Nanobody variants against a bacterial PqqD family protein

Target, a bacterial PqqD family protein: MKPVIDLNAVCEKSPDVIAREIEDEILIVPLVAGIGDADDELYTLNETGQAIWQALDGRRTLNEVAALLAEEFDAPLDEVNTDVLGFTVELTGRGILVAKS

Starting nanobody: EVQLLESGGGEVQPGGSLRLSCAASGFTFSKSDMSWYRQAPGKQREWVSTISKWGSTFYAESVKGRFTISRDNAKNTLYLQMSSLRAEDTAVYYCARRINFVAPVADVDDNFVWGQGTLVTVKP

The predicted pose of the binder on its target:
């Protein structure tokens, strides 16, 4: 059963993954079984996903993260909200992110 | 149905310029990250540049300062302005839409929708 995630949630990067920046991309390396869709898979992020990943700090709500990204990238807030939520739901479902709230 | 159609390739002398275009249809272009890739004969496909749905631009080190990616969301068109072309830029250039925020590394090429490609030849 997946946790319910909305824009008021606070999410953080799972302590059971390592993220490493190599040649302008982020690789996500699960450290334990049960993270991701299959054991021993490595993951990469698209450019929008990389921006969201870098902004998640385990302290801000998702709507606060989206507001910061919308201002930084001069992007429409409604679109950034949708993207932050979709990204977070997808990665939480894989155990790469975890909800704190 | 998603379609990406590249154009603007051709032959050019070293130091020359070309502008590639990619006409997109079948999806909401303004909500997609878009990329250019290239593949030289006998080599693996390599990333060239990305423009995010939010307008941020990213470049491979080999093309920084020479290539400019842009988009026109009203025309559903992606562009690559290439300048100071070199022989090593000879390749088939592909427009690509990346489908998911996250993908397994083993599946990353399958996470894209690709165009047919346009050939750029930089003559010696």
């Amino acid at each position: 059963m997946k946790p319910v995630i909305d824009l008021n949630a606070v999410c953080e990067k799972s302590p059971d993954v390592i993220a490493r920046e190599i040649e302008d991309e982020i690789l996500i390396v699960p450290l334990v079984a049960g993270i991701g869709d299959a054991d021993d898979e490595l993951y990469t992020l698209n450019e929008t996903g990389q921006a969201i990943w870098q902004a998640l700090d385990g302290r801000r709500t998702l709507n606060e993260v989206a507001a910061l990204l919308a201002e930084e990238f001069d992007a429409p807030l409604d679109e950034v909200n949708t993207d932050v939520l979709g990204f977070t739901v997808e990665l939480t479902g894989r155990g790469i992110l975890v909800a704190k709230s | 149905e998603v379609q990406l159609l590249e154009s603007g390739g051709g032959e050019v002398q070293p130091g020359g310029s070309l502008r590639l275009s990619c006409a997109a249809s079948g999806f909401t272009f303004s909500k997609s990250d878009m990329s250019w890739y290239r593949q030289a004969p006998g080599k693996q496909r390599e990333w060239v540049s990305t423009i995010s749905k939010w307008g941020s631009t990213f470049y491979a080190e080999s093309v920084k300062g020479r290539f400019t990616i842009s988009r026109d969301n009203a025309k559903n068109t992606l562009y690559l302005q290439m300048s100071s072309l070199r022989a090593e830029d000879t390749a088939v250039y592909y427009c690509a839409r990346r489908i998911n925020f996250v993908a397994p590394v083993a599946d990353v090429d399958d996470n894209f929708v690709w165009g047919q490609g346009t050939l750029v030849t930089v003559k010696p």

Residues are numbered sequentially along each chain, without an antibody scheme. The binder's CDR3 runs along target residues Leu42 to Asn46, pairing backbone with backbone. CDR1 and CDR2 face the adjoining helices, where a hydrophobic patch lies among the target's acidic Glu47, Glu79 and Asp83. All structures and binding effects are model predictions, and experiments might show otherwise. Each design is built on and compared with the baseline, the best design so far.

Design 1. Ala103Pro, in CDR3, is predicted to diminish binding. The alanine backbone hydrogen-bonds to the backbone of target Thr44, whereas the variant cannot be placed reliably on the target. Proline has no amide hydrogen and restricts the chain, so it probably disrupts the pairing with this strand.

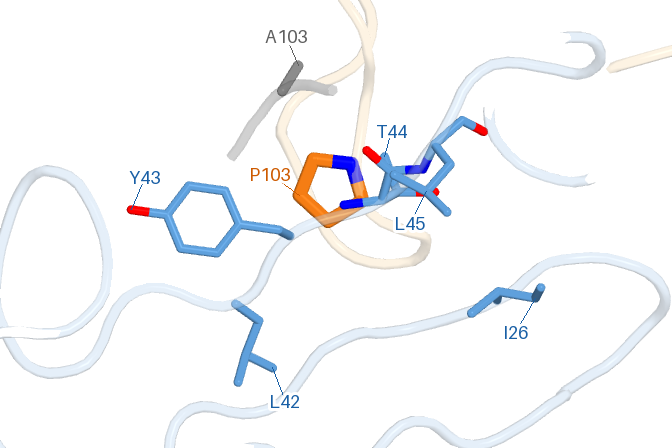
Ala103Pro laid onto the earlier pose near target Tyr43, Thr44 and Leu45, with the old side chain gray, the new one orange and target residues blue. In every panel, a dashed line is a polar contact in that particular model; the description keeps to bonds found in a majority of the models.

Design 2. With Phe101Gly, in CDR3, the modelled interaction gets weaker. Phe101 makes a backbone hydrogen bond to target Asn46 and rests against Thr48, Asp83, Gly86 and Phe87. The variant has no dependable binding mode, which could reflect the missing ring or a more flexible loop.

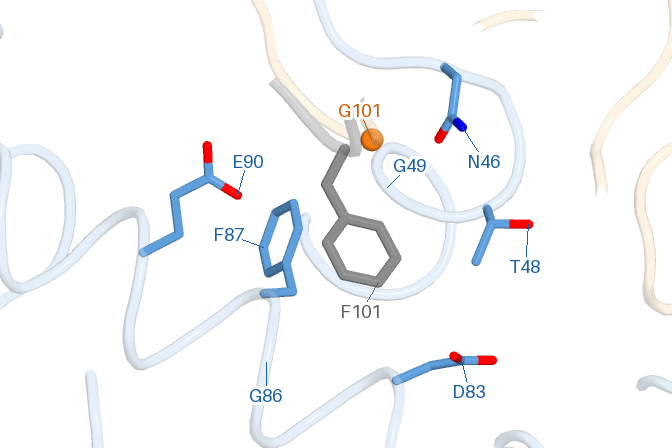
Phe101Gly beside target Asn46, Thr48 and Phe87.

Design 3. Phe101Ser leaves predicted binding about the same, and the baseline stays. Serine gives up the ring's packing but keeps the backbone bond to target Asn46. The ring thus appears dispensable here, and glycine's problem is more likely its flexibility.

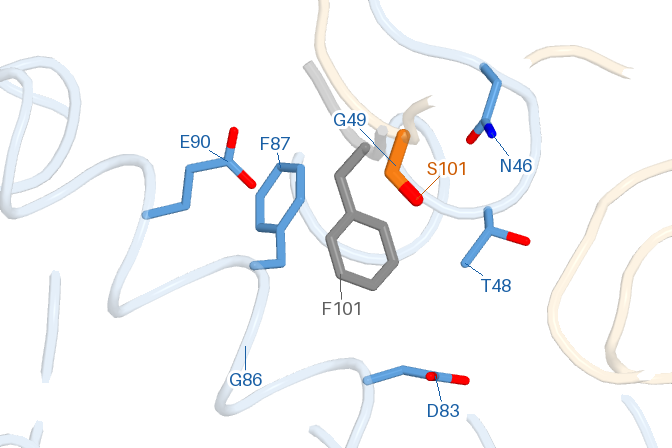
Phe101Ser with target Asn46, Gly86 and Phe87.

Design 4. The Asp33Asn/Phe101Gly variant is expected to be a weaker binder. In CDR1, Asp33 hydrogen-bonds to the target backbone at Glu47 and Thr48 and to the Thr48 side chain, a role suited to a carboxylate. No convincing pose emerges, but the same is true of Phe101Gly alone, so the effect of asparagine is unknown.

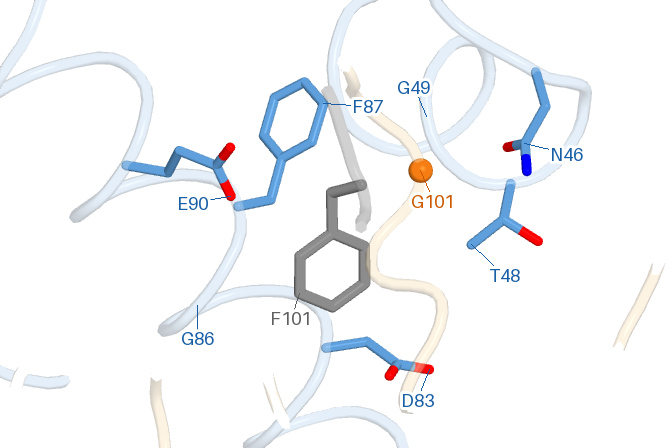
The Phe101Gly mutation of this pair, near target Asn46, Thr48 and Asp83.

Design 5. Lys31Arg, in CDR1, is predicted to boost binding. Lysine only grazes target Glu79, while arginine lies against it and forms salt bridges with both Glu79 and Asp83. The broad guanidinium group probably spans these acids, a helical turn apart, better than an amine can. Binder Val102 also gains contact with target Arg94. Arg31 enters the baseline.

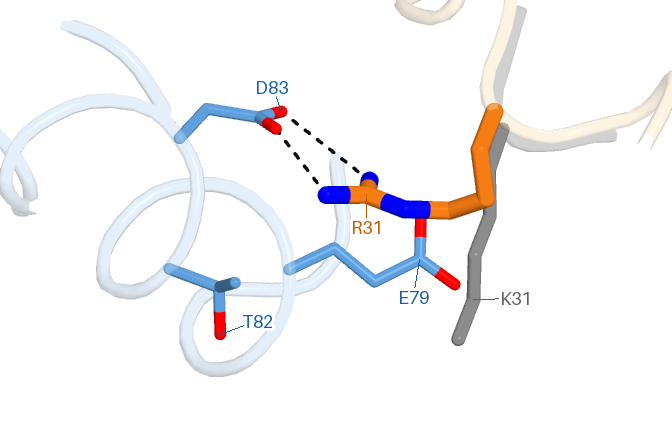
Lys31Arg facing target Glu79, Thr82 and Asp83.

Design 6. The modelled interaction gets weaker with Asp33Ser/Phe101Leu. The pair replaces the carboxylate that bonds to target Glu47 and Thr48 and the ring that meets Phe87. Its pose is too uncertain to read new contacts from. Since position 101 tolerates serine, losing Asp33 is a plausible cause, though neither mutation is tested alone.

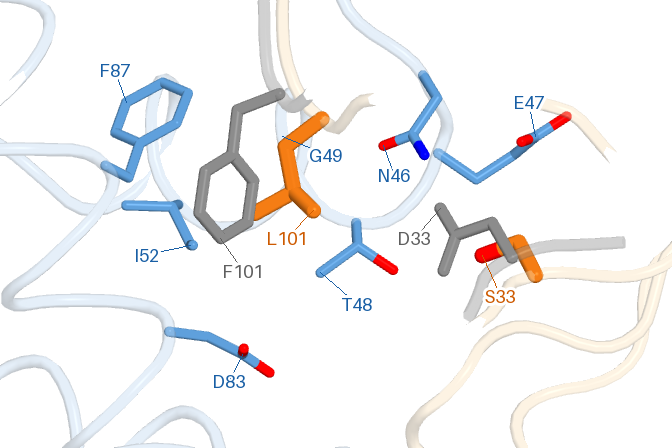
Asp33Ser and Phe101Leu around target Glu47, Thr48 and Phe87.

Design 7. Thr50Asn/Phe58Lys, in CDR2, is expected to give a stronger binder. Both original residues lie against target Glu47 without balancing its charge. Lys58 keeps that contact, adds a salt bridge to it and hydrogen-bonds to target Gln50, while Asn50 only brushes Asp24 and Glu47. Binder Ser52 now meets Glu47 too, and Val102 loses target Arg94. The new charge pair is a likely explanation, but the mutations are not separated. Both are carried forward.

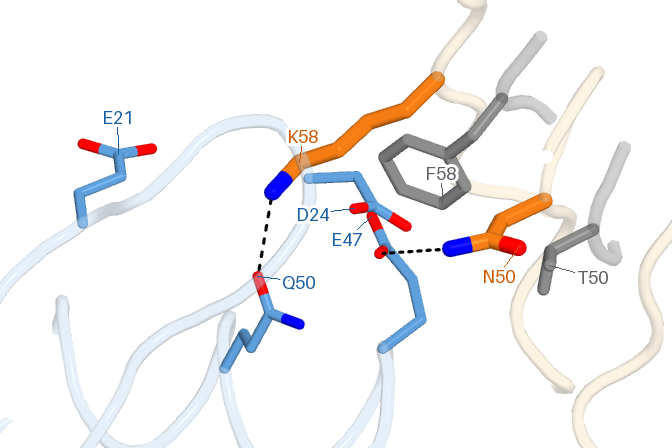
Thr50Asn and Phe58Lys with target Asp24, Glu47 and Gln50.

Design 8. With Arg98Ser, in CDR3, the modelled interaction gets much stronger. Arginine bonds to the backbone of target Leu45 and leans on Asn46, whereas serine hydrogen-bonds directly to Asn46. Elsewhere, binder Lys58 reaches target Asp24 and bonds to its backbone, and the Phe101 backbone bonds to target Glu90, although binder Trp47 loses contact with Asp24. Removing a bulky side chain may let the loops settle more closely. Ser98 joins the baseline.

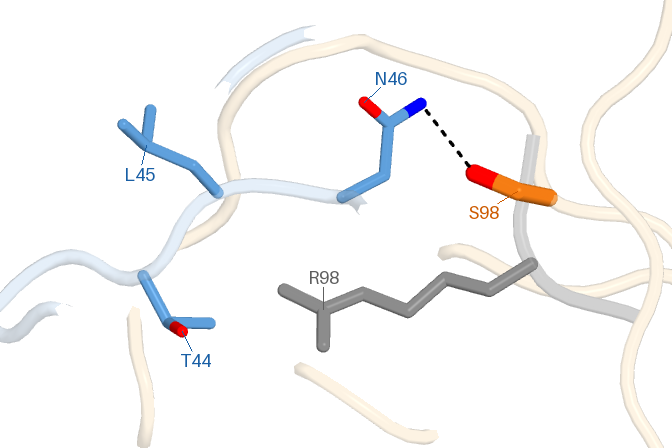
Arg98Ser next to target Thr44, Leu45 and Asn46.

Design 9. Lys53Ile/Trp54Phe, in CDR2, is predicted to diminish binding sharply. Isoleucine still touches target Thr48 and Asp83 but cannot form lysine's salt bridge. Phenylalanine lacks tryptophan's hydrogen bond to Asp83 and no longer reaches target Leu69, Phe73 or Ala75. Binder Arg31 also loses its bridge to Asp83. The cost probably comes from depriving this acid of partners while underfilling the hydrophobic patch, in unknown proportions.

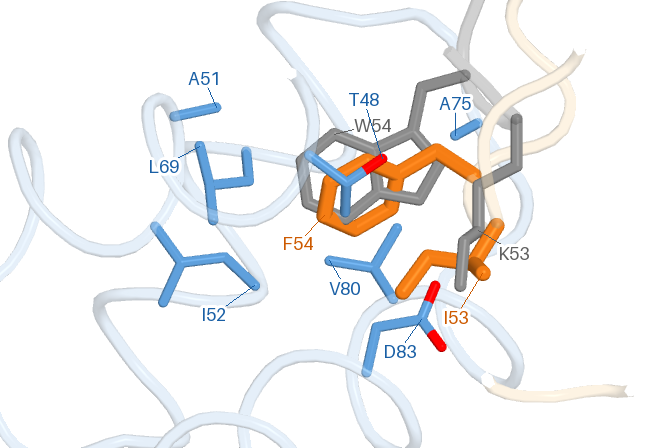
Lys53Ile and Trp54Phe among target Thr48, Ile52, Leu69, Val80 and Asp83.

Design 10. A much weaker binder is expected from Asn100Ile/Val102Lys, in CDR3. In the baseline, the Asn100 backbone bonds to target Asn46, and Val102 nestles among Tyr43, Leu45, Glu90, Leu91 and Arg94. Both replacements make only glancing contact, and binder Ser98 and Phe101 lose their bonds to Asn46 as well. A charge in valine's largely nonpolar site may displace the loop, though Ile100 could contribute.

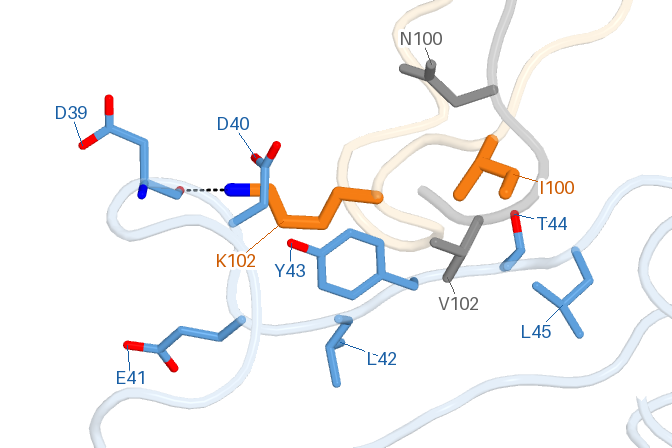
Asn100Ile and Val102Lys near target Asp40, Leu42, Thr44 and Leu45, with the old binder laid onto the new pose.

Design 11. Phe101Pro makes the modelled interaction weaker. Proline retains the backbone bond to target Asn46 and contact with Phe87, but loses the remaining packing and the backbone bond to Glu90. Binder Arg31, Lys58 and Val102 also shed contacts. Given the earlier tolerance of serine, proline's rigidity and missing amide hydrogen may matter more than the lost aromatic ring.

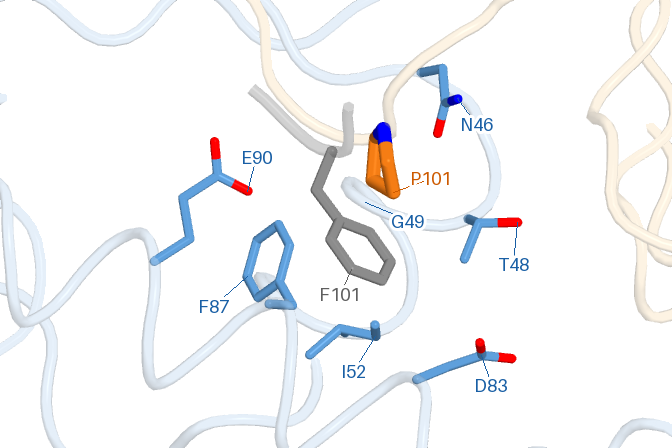
Phe101Pro beside target Asn46, Phe87 and Glu90.

Design 12. Arg31Leu is predicted to diminish binding. Leucine still lies against target Glu79, but the salt bridges to Glu79 and Asp83 disappear, and binder Phe101 loses its hold on target Glu90. Together with design 5, this suggests that position 31 contributes through well-placed charge more than simple contact.

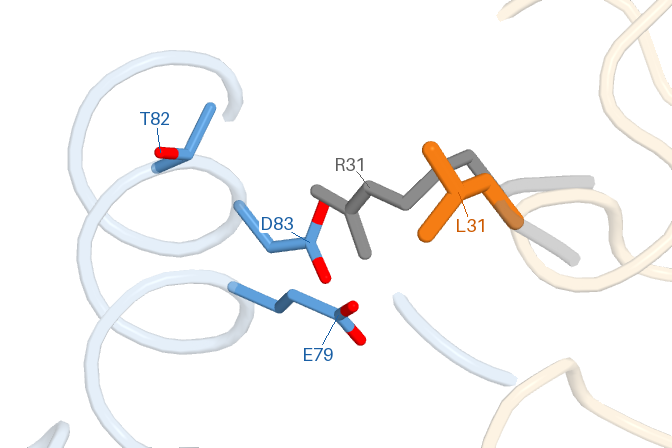
Arg31Leu opposite target Glu79, Thr82 and Asp83.

Design 13. Predicted binding is essentially unchanged by Lys53Arg/Ala103Ile. Arginine preserves the salt bridge to target Asp83. Isoleucine keeps the backbone bond to target Thr44 and adds packing against Thr44 and Asn46. Each seems to preserve its position's main job, although opposing effects could cancel. Neither is kept.

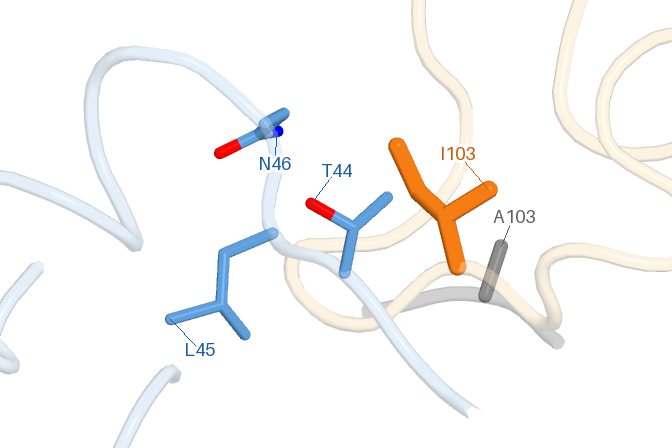
Ala103Ile along target Thr44, Leu45 and Asn46.

Design 14. With Ser98Gln/Phe101Arg, the modelled interaction gets far weaker. Glutamine touches target Asn46 without serine's hydrogen bond, and binder Asn100 also loses its bond to that residue. Arg101 keeps its own backbone bond there, adding a salt bridge to target Glu90 and a bond to the Gly86 backbone, but leaves Thr48 and Asp83. The new polar contacts apparently do not offset the losses, which cannot be assigned to either mutation alone.

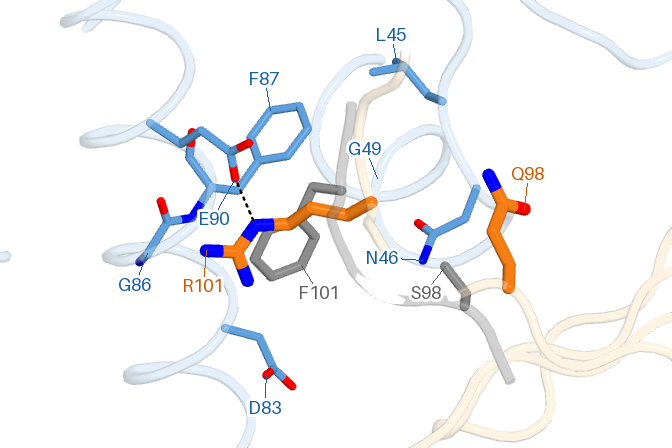
Ser98Gln and Phe101Arg with target Asn46, Gly86, Phe87 and Glu90.

Design 15. Val105Met, in CDR3, has little effect on predicted binding and is not adopted. Methionine maintains the backbone bond to target Leu42 and the packing against Leu42 and Thr44, while losing Tyr43. Backbone pairing may count for more here than side-chain shape.

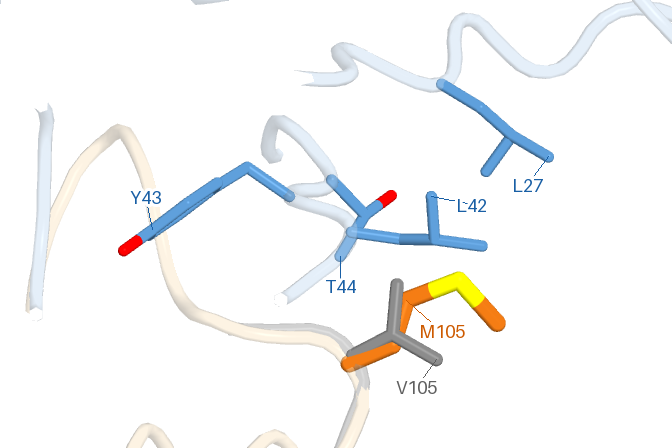
Val105Met near target Leu42, Tyr43 and Thr44.

Design 16. The modelled interaction holds steady with Pro104Val, in CDR3. Valine covers target Glu41 and Tyr43 as proline does. Binder Phe101 loses its contacts with target Glu90, while binder Asp107 no longer sits near the like-charged target Glu41, and these changes may balance. The baseline keeps proline.

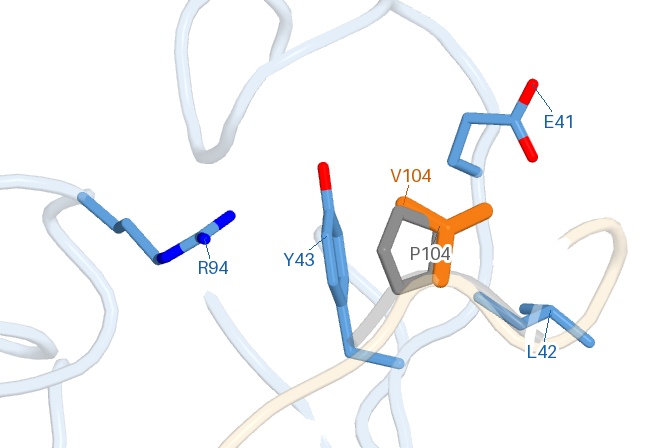
Pro104Val beside target Glu41 and Tyr43.

Design 17. Val102Leu is expected to bind about as well as the baseline, which stays. Leucine keeps target Tyr43, Leu45, Leu91 and Arg94 as neighbours and trades Glu90 for Ile96, while the bond from binder Phe101 to Glu90 is lost. The site seems to accept a larger aliphatic group without rewarding it.

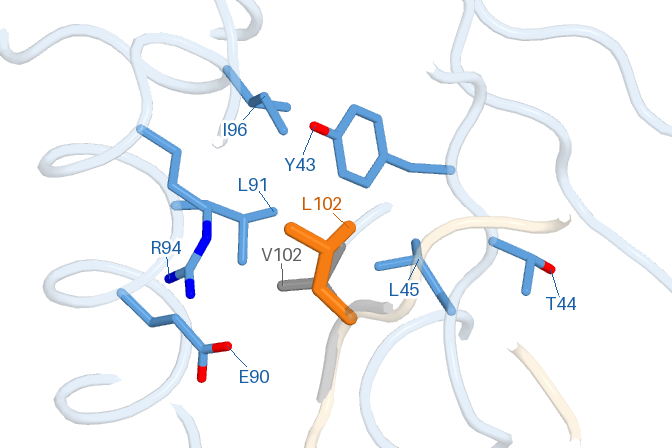
Val102Leu among target Tyr43, Leu45, Leu91, Arg94 and Ile96.

Design 18. Trp54Met/Lys58Arg is expected to yield a weaker binder. Of tryptophan's contacts, methionine retains only target Thr48 and Phe73, and the hydrogen bond to Asp83 is gone. Arginine keeps the salt bridge to target Glu47 but not the bond to the Asp24 backbone. Loss of the indole is a plausible cause, consistent with design 9, though neither design isolates it.

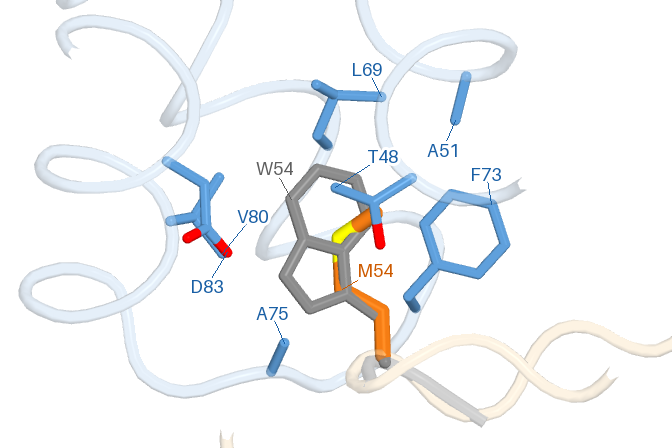
Trp54Met with target Thr48, Leu69, Phe73, Val80 and Asp83.

Design 19. Arg31Tyr/Ser52Tyr, spanning CDR1 and CDR2, is predicted to diminish binding greatly. Tyr31 makes no lasting contact, forfeiting the bridges to target Glu79 and Asp83. Tyr52 touches target Glu47 as serine does, but binder Asp33, Lys53 and Lys58 all lose contacts. Lost charge pairing and crowding near Glu47 may both contribute.

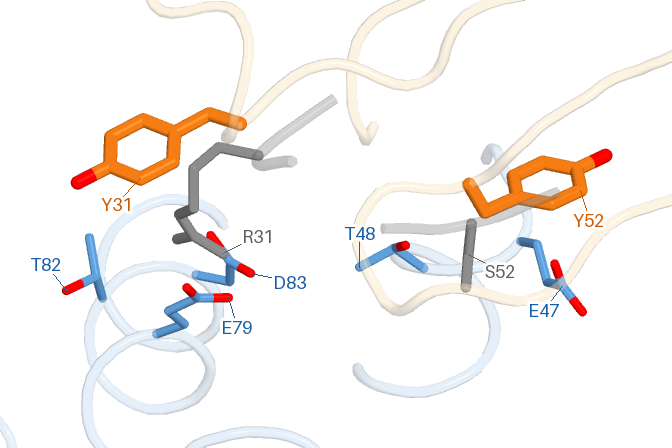
Arg31Tyr and Ser52Tyr near target Glu47, Glu79 and Asp83.

The best design overall is design 8, which carries Lys31Arg/Thr50Asn/Phe58Lys/Arg98Ser. Its interface is modelled with confidence, and it is expected to be a much stronger binder than the start.

Final sequence: EVQLLESGGGEVQPGGSLRLSCAASGFTFSRSDMSWYRQAPGKQREWVSNISKWGSTKYAESVKGRFTISRDNAKNTLYLQMSSLRAEDTAVYYCARSINFVAPVADVDDNFVWGQGTLVTVKP

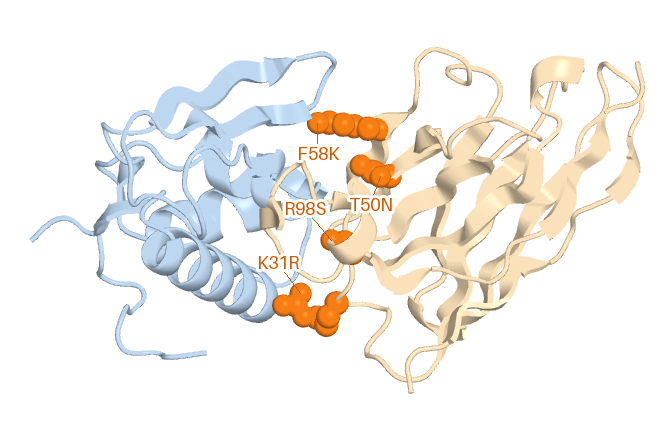
The whole final complex, with the target pale blue, the binder pale orange and side chains that differ from the start as orange spheres.

Against this target, the predictions favor positive side chains that reach its helical acids: arginine at binder position 31 for Glu79 and Asp83, lysine or arginine at 53 for Asp83, and lysine at 58, introduced together with Asn50, for Glu47. They also favor keeping binder Trp54, which covers the hydrophobic patch while bonding to Asp83, and binder Asp33, which holds the start of a helix. The evidence for positions 33, 53, 54 and 58 comes only from paired mutations.

In CDR3, the predictions favor intact backbone pairing with target Leu42, Thr44 and Asn46, a small hydrogen-bonding serine at 98, and valine or leucine at 102. Side chains at 103 to 105 allow some variation, and 101 accepts serine in the starting background. The changes to avoid are glycine at 101, proline at 101 or 103, and an uncharged residue at 31. Paired mutations also argue, less directly, against a charge at 102, a smaller side chain at 54 and bulk at 52.